Designing a minibinder against an archaeal CARDB domain-containing protein

The site on this CARDB domain-containing protein, from unclassified Diapherotrites, posed a problem of mixed chemistry. Aromatic side chains sat in loops among lysines and acidic residues, so a binder had to cover nonpolar surface while accommodating the charges beside it. All structures and binding outcomes described here came from calculation, and none was measured.

The target sequence was: MPGLNIKTNLFPYRLKLRNREPIRLDFTIANNGVKPKLVSFSLELPPQLGLDKAGMNRVIRKKLPNKMAPGETVKFSYDIFPSKVVETGEYTALLNVSEHFGNYDYELENKNEQVTIRVED

The 73-residue helical minibinder began as: SFDEFIEELAEELKKEIREEGGEYAEALEEFDESDQRLFLRFFKRRFGGQNLSDEEVRRIFREHFLLFLKSLQ

Co-folded model of the target and the binder:
């Protein structure tokens, strides 16, 4: 997706089952192009993880309220919680970032970023 | 083919817009080859599988093309 750059970070990189503390996913979307862009994103967690402690929510969808100006960067942060049944292993969160024109129904292009979440004892 | 048809529509509409001048002609100055590729891909994805007459495609293409140009501003 030319002109849009996505960066992700996990803090910490590992989710520990011993203490079951959530980890934080930070990501940025940067408009490195020369034109304003209408942007939306979705973040989807696998069934073993959640966006709250109860595990009721696994998906965030957000439409950015204003076009991203050339050179603009926006940052988002979400806590990722283990479910009661999660086991050790690697799990994949999907971050989809989409560019639109006119309104959010007219999608020009999208990009999926995979975020690997390691769950350990 | 549908691809050739909408490519021709884009060239025809750009010529018409340049001749008329105004806000859309100004937006067209920022419209590059990458923009056209993205828009034509969107248009084909959205309308290419439908059983539309050439006249309907022309009307819908113009409508969406102008909206796309306006979005560049």
């Amino acid at each position: 997706m030319p002109g849009l750059n996505i960066k992700t970070n996990l803090f910490p990189y590992r989710l520990k089952l011993r203490n079951r503390e959530p980890i934080r996913l930070d990501f940025t979307i940067a408009n490195n192009g020369v034109k304003p862009k209408l942007v939306s994103f979705s973040l989807e967690l696998p069934p073993q993880l959640g966006l709250d402690k109860a595990g009721m929510n696994r998906v965030i969808r957000k439409k950015l309220p204003n076009k991203m100006a050339p050179g603009e960067t926006v940052k988002f942060s979400y806590d990722i919680f283990p479910s009661k049944v999660v086991e050790t292993g690697e799990y994949t969160a999907l971050l989809n970032v989409s560019e639109h024109f006119g309104n959010y129904d007219y999608e020009l292009e999208n990009k999926n970023e995979q975020v690997t979440i390691r769950v350990e004892d | 083919s549908f691809d050739e048809f909408i490519e021709e529509l884009a060239e025809e509409l750009k010529k018409e817009i340049r001749e008329e001048g105004g806000e859309y002609a100004e937006a067209l100055e920022e419209f590059d080859e990458s923009d056209q590729r993205l828009f034509l891909r969107f248009f084909k994805r959205r309308f290419g599988g439908q059983n539309l007459s050439d006249e309907e495609v022309r009307r819908i293409f113009r409508e969406h093309f102008l909206l796309f140009l306006k979005s560049l501003q």

Each variant was made from the best design so far, called the baseline. Mutations always refer to the binder.

The first variant combined H64Y and L72F in helix 4. H64 had lain against target Y106 and hydrogen-bonded to it, while L72 only grazed target K35 and P36. The predicted effect was positive, and both mutations entered the baseline. Y64 gave up the hydrogen bond but reached target F101 as well as Y106, F72 rested on target K35, and binder Q73 gained a backbone hydrogen bond to target K67. Better packing may have outweighed the polar contacts lost at binder D32 and R46.

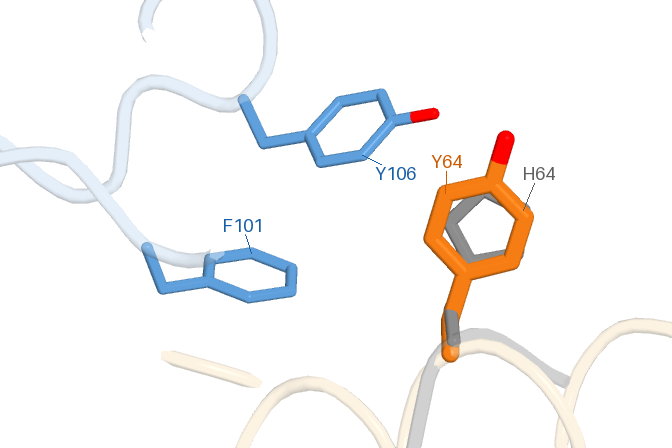
H64Y beside target F101 and Y106, with the old side chain gray, the new one orange and target residues blue. Only one of the repeated predictions is pictured each time, with dashes for its possible hydrogen bonds; only those that persist from model to model count as bonds in the text.

F68M and S71W also changed helix 4, where F68 touched target F101 and L108, and S71 met F101 and made a backbone hydrogen bond to target K67. The calculation strongly disfavored the pair. M68 kept the same partners and W71 additionally reached the target's L38 and G102, but the Q73 hydrogen bond disappeared. The bulky tryptophan may have displaced the helix end, or methionine may have replaced the ring poorly.

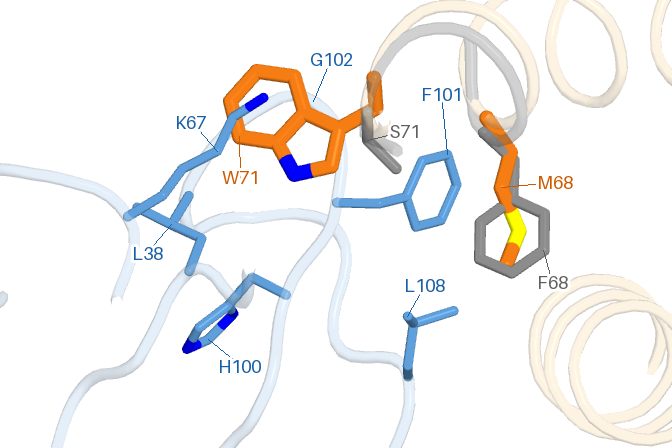
F68M and S71W with target L38, K67, F101, G102 and L108.

E20K reversed a charge in helix 1, at a position without lasting target contact. The predicted effect was neutral, and the baseline stood. Lysine made no steady contact either, probably being too distant to matter.

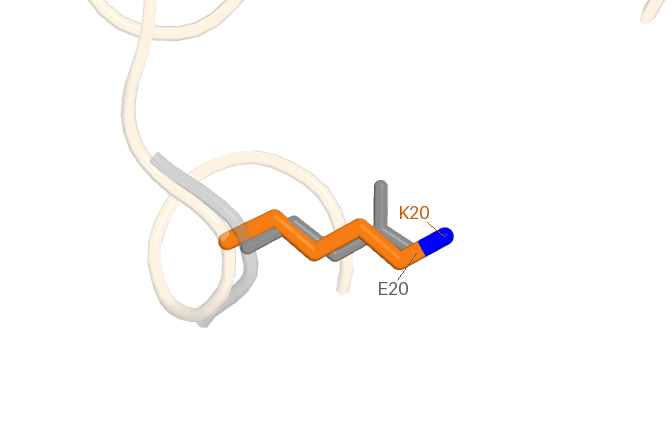
E20K, with no target residue near enough to draw.

F42E put an acid in helix 3 where a ring had lain against target F101 and Y106. The predicted effect was strongly negative, and no reliable bound arrangement emerged. The likely cost was losing aromatic packing while forcing a charge against nonpolar surface.

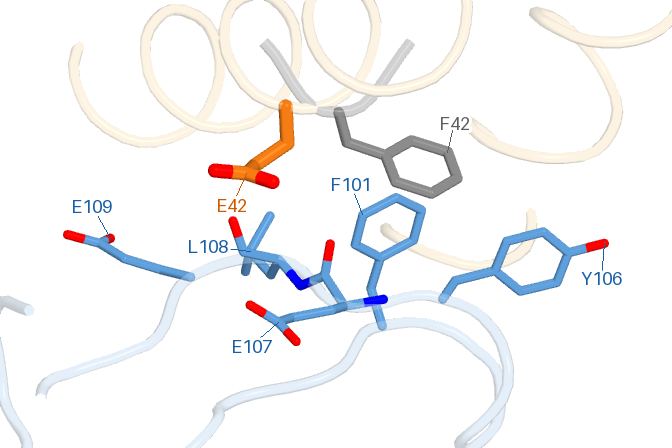
F42E with target F101 and Y106 through E109.

L38Q replaced a helix 3 leucine that leaned on target E109. The calculation showed no real preference, so leucine stayed. Glutamine hydrogen-bonded to target E99 and E109 and touched L108, perhaps gaining only enough to repay taking its amide out of water.

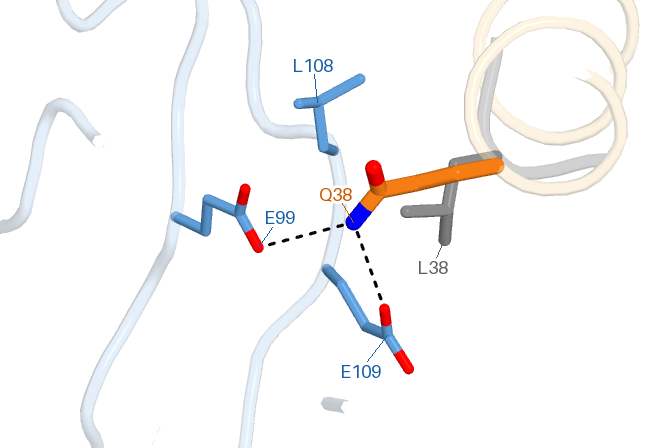
L38Q with target E99, L108 and E109.

L38V and S71A shortened the side chains facing target E109 and F101, respectively. Together they were heavily disfavored by the calculation, which could not place the binder with confidence. Valine's shorter reach and poorer fit to a helix offered one possible cause, but neither mutation was tried alone.

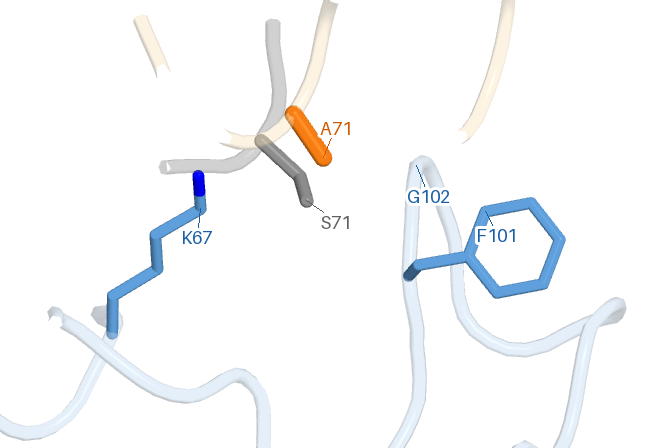
S71A with target K67, F101 and G102.

L67E introduced a charge in helix 4, where leucine covered target F101, G102 and Y106. Predicted binding was essentially unchanged, and the mutation was not kept. Glutamate retained only the F101 contact, suggesting an edge position from which its charge could reach water.

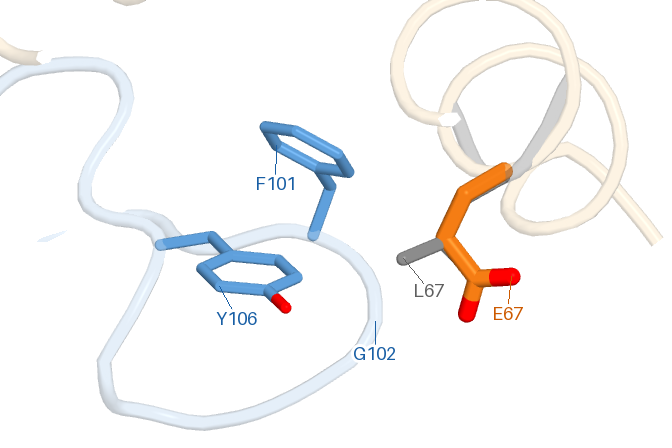
L67E with target F101, G102 and Y106.

Y64H restored the original histidine in place of the tyrosine spanning target F101 and Y106. The predicted effect was negligible, and Y64 remained. Histidine recovered its hydrogen bond to Y106, and binder R46 again bonded to the backbone of target D105. Since this variant differed from the start only by L72F, that mutation probably accounted for the earlier gain.

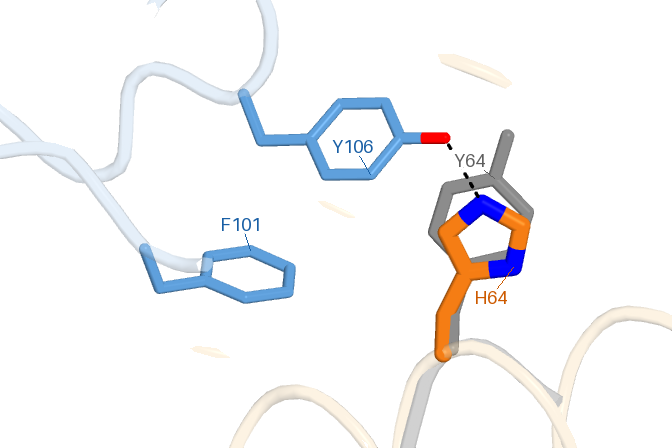
Y64H with target F101 and Y106.

L67N and F72D put polar groups in place of the leucine on target F101, G102 and Y106 and the ring on target K35. A large negative effect was predicted, with no dependable model of the complex. Because position 67 had tolerated glutamate, F72D was the likelier cause, although an aspartate might have seemed a natural partner for lysine.

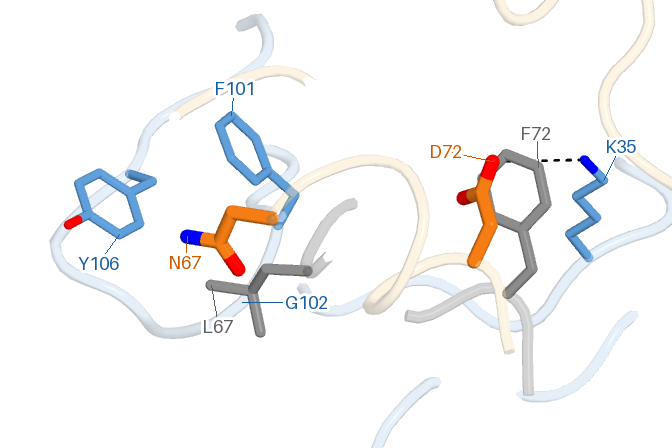
L67N and F72D with target K35, F101, G102 and Y106.

R41Y exchanged a helix 3 arginine that formed a salt bridge with target E109. It was strongly disfavored by the calculation. Tyrosine merely brushed target L108, and a new hydrogen bond from binder R45 to the L108 backbone apparently could not make up for the lost charge pair.

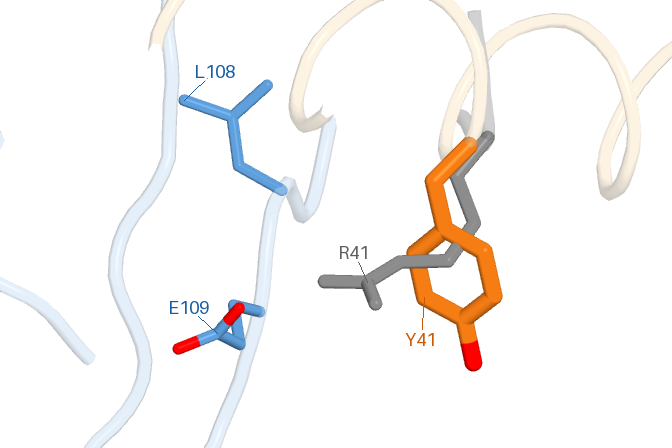
R41Y with target L108 and E109.

F72I swapped the ring on target K35 for a branched aliphatic side chain. The predicted effect was negative. Isoleucine still touched K35, and binder D32 and D35 gained contacts with it, but Q73 lost its bond to target K67. A flat ring may have lain better along the lysine's carbon chain and helped position the binder's end.

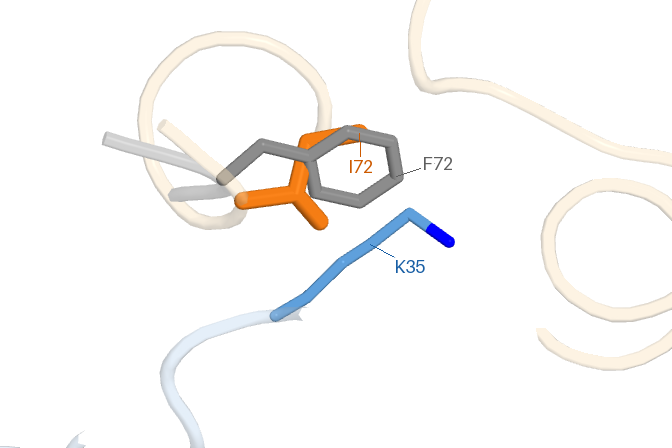
F72I with target K35.

L67Y and F72H placed polar rings where leucine met target F101, G102 and Y106 and phenylalanine met target K35. The calculation disfavored this variant by a wide margin. Y67 kept its neighbors and added a hydrogen bond to the G102 backbone, but H72 scarcely reached the target. Binder F39 and S71 came away from F101 and the Q73 bond was lost, suggesting a broader shift that either mutation could have caused.

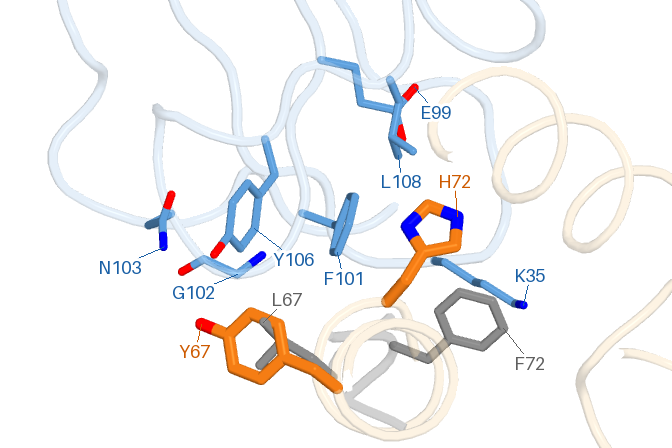
L67Y and F72H with target K35, E99, F101, G102, Y106 and L108.

F39Y and Y64W enlarged rings in helices 3 and 4 that both touched target F101, with Y64 also on target Y106. The predicted effect was sharply negative, and the binder's placement became uncertain. Crowding around F101 or burial of the new hydroxyl was plausible, but there were no contacts to judge by.

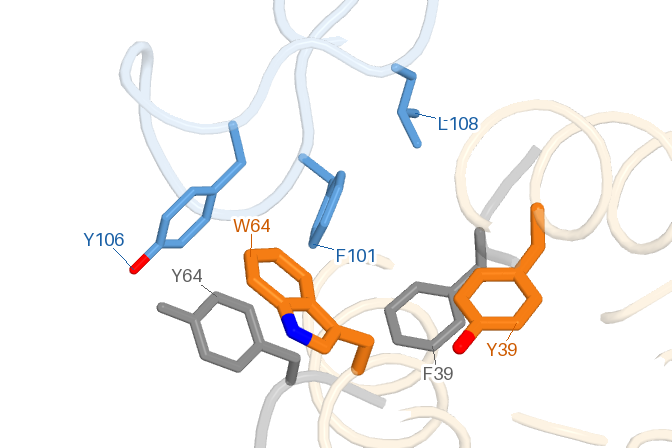
F39Y and Y64W with target F101, Y106 and L108.

S34N and L38Q were paired in helix 3, where S34 had no persistent partner and L38 lay against target E109. The calculation favored the combination, which became the baseline. N34 reached target P2, while Q38 again bonded to target E99 and E109 and touched L108. Binder R37 took over the E109 salt bridge from R41, and binder L67 left target G102. As L38Q alone had been neutral, the gain presumably required N34, by itself or together with Q38.

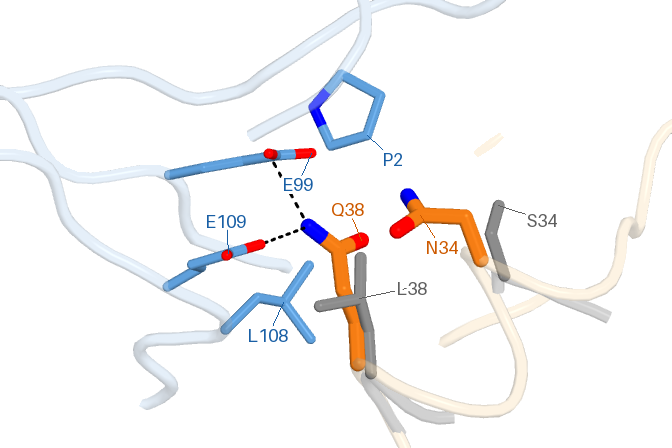
S34N and L38Q with target P2, E99, L108 and E109.

F31L and N34E altered a loop residue without steady target contact and the asparagine resting on target P2. Their predicted effect was negative. E34 still touched P2 and L31 remained uninvolved, but the E109 salt bridge passed back to binder R41, and binder E30 stopped packing against target K35. The added acid may have diverted R37, or the smaller leucine may have loosened the loop.

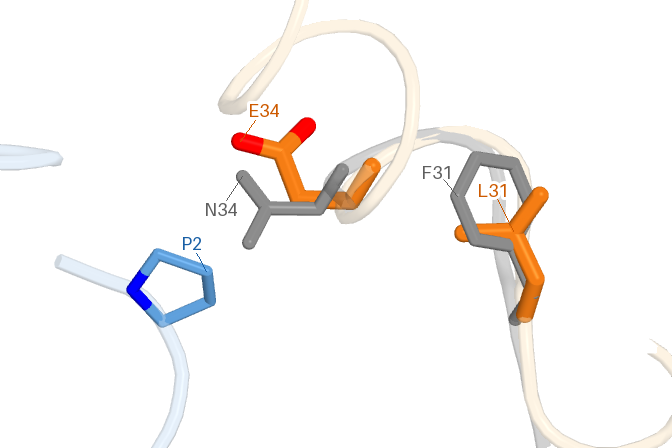
F31L and N34E with target P2.

Q38L and F72L returned to leucine both the glutamine bonded to target E99 and E109 and the ring on target K35. The predicted effect was large and negative. L38 touched target L108 and E109 and L72 touched K35, but the glutamine's hydrogen bonds vanished, along with packing by binder E30 and N34. Salt bridges regained by binder D32 and R41 evidently did not compensate, and each mutation's share remained unresolved.

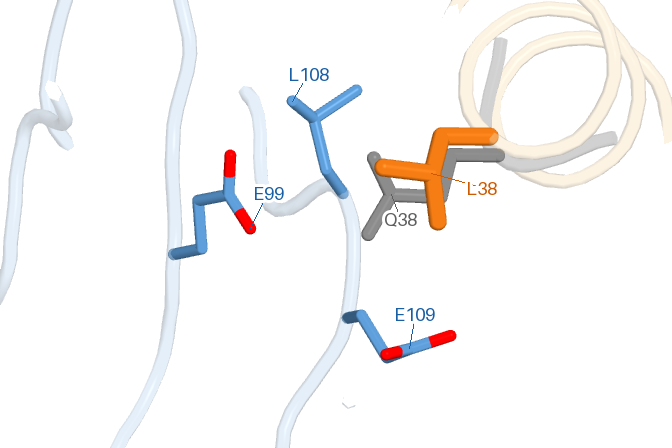
Q38L with target E99, L108 and E109.

E30L replaced a helix 2 glutamate that lay against target K35 and held it through a backbone hydrogen bond. The mutation was favored by the calculation and joined the baseline. Leucine made the same contacts, so these did not explain the gain. Possibly a nonpolar side chain suited the lysine's carbon chain better.

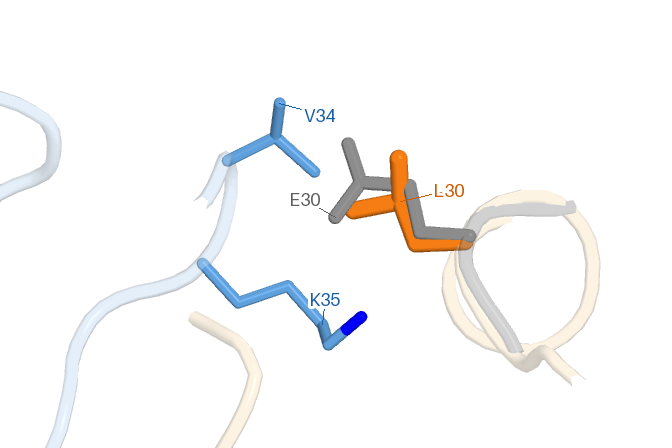
E30L with target V34 and K35.

The best design overall carried E30L, S34N, L38Q, H64Y and L72F. The calculation strongly favored it over the start and modelled its interface with confidence.

Its sequence was: SFDEFIEELAEELKKEIREEGGEYAEALELFDENDQRQFLRFFKRRFGGQNLSDEEVRRIFREYFLLFLKSFQ

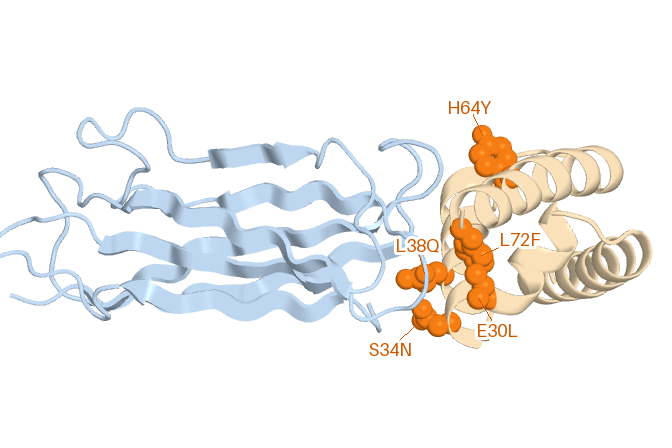
The whole final complex, with the target pale blue, the binder pale orange and side chains differing from the start as orange spheres.

Taken together, the predictions favored a nonpolar center over target F101, Y106 and L108, formed by binder F39, F42 and F68, with the most direct evidence for F42. Nearby, position 64 accepted histidine or tyrosine, and position 67 leucine or glutamate. Beside target K35, the preferred side chains were leucine at 30 and phenylalanine at 72, while binder D35 supplied a salt bridge. Facing the acidic target residues E99 and E109, the predictions favored a design with arginines at 37 and 41 and glutamine at 38, accompanied by asparagine at 34 against target P2.

The calculations argued against an acid at 42, tyrosine at 41 and isoleucine at 72, and every variant that gave up F72 fared worse. Paired mutations also cautioned, less specifically, against larger rings at 39 and 64 and against replacing F68 or S71. Added contacts alone were a poor guide to predicted binding.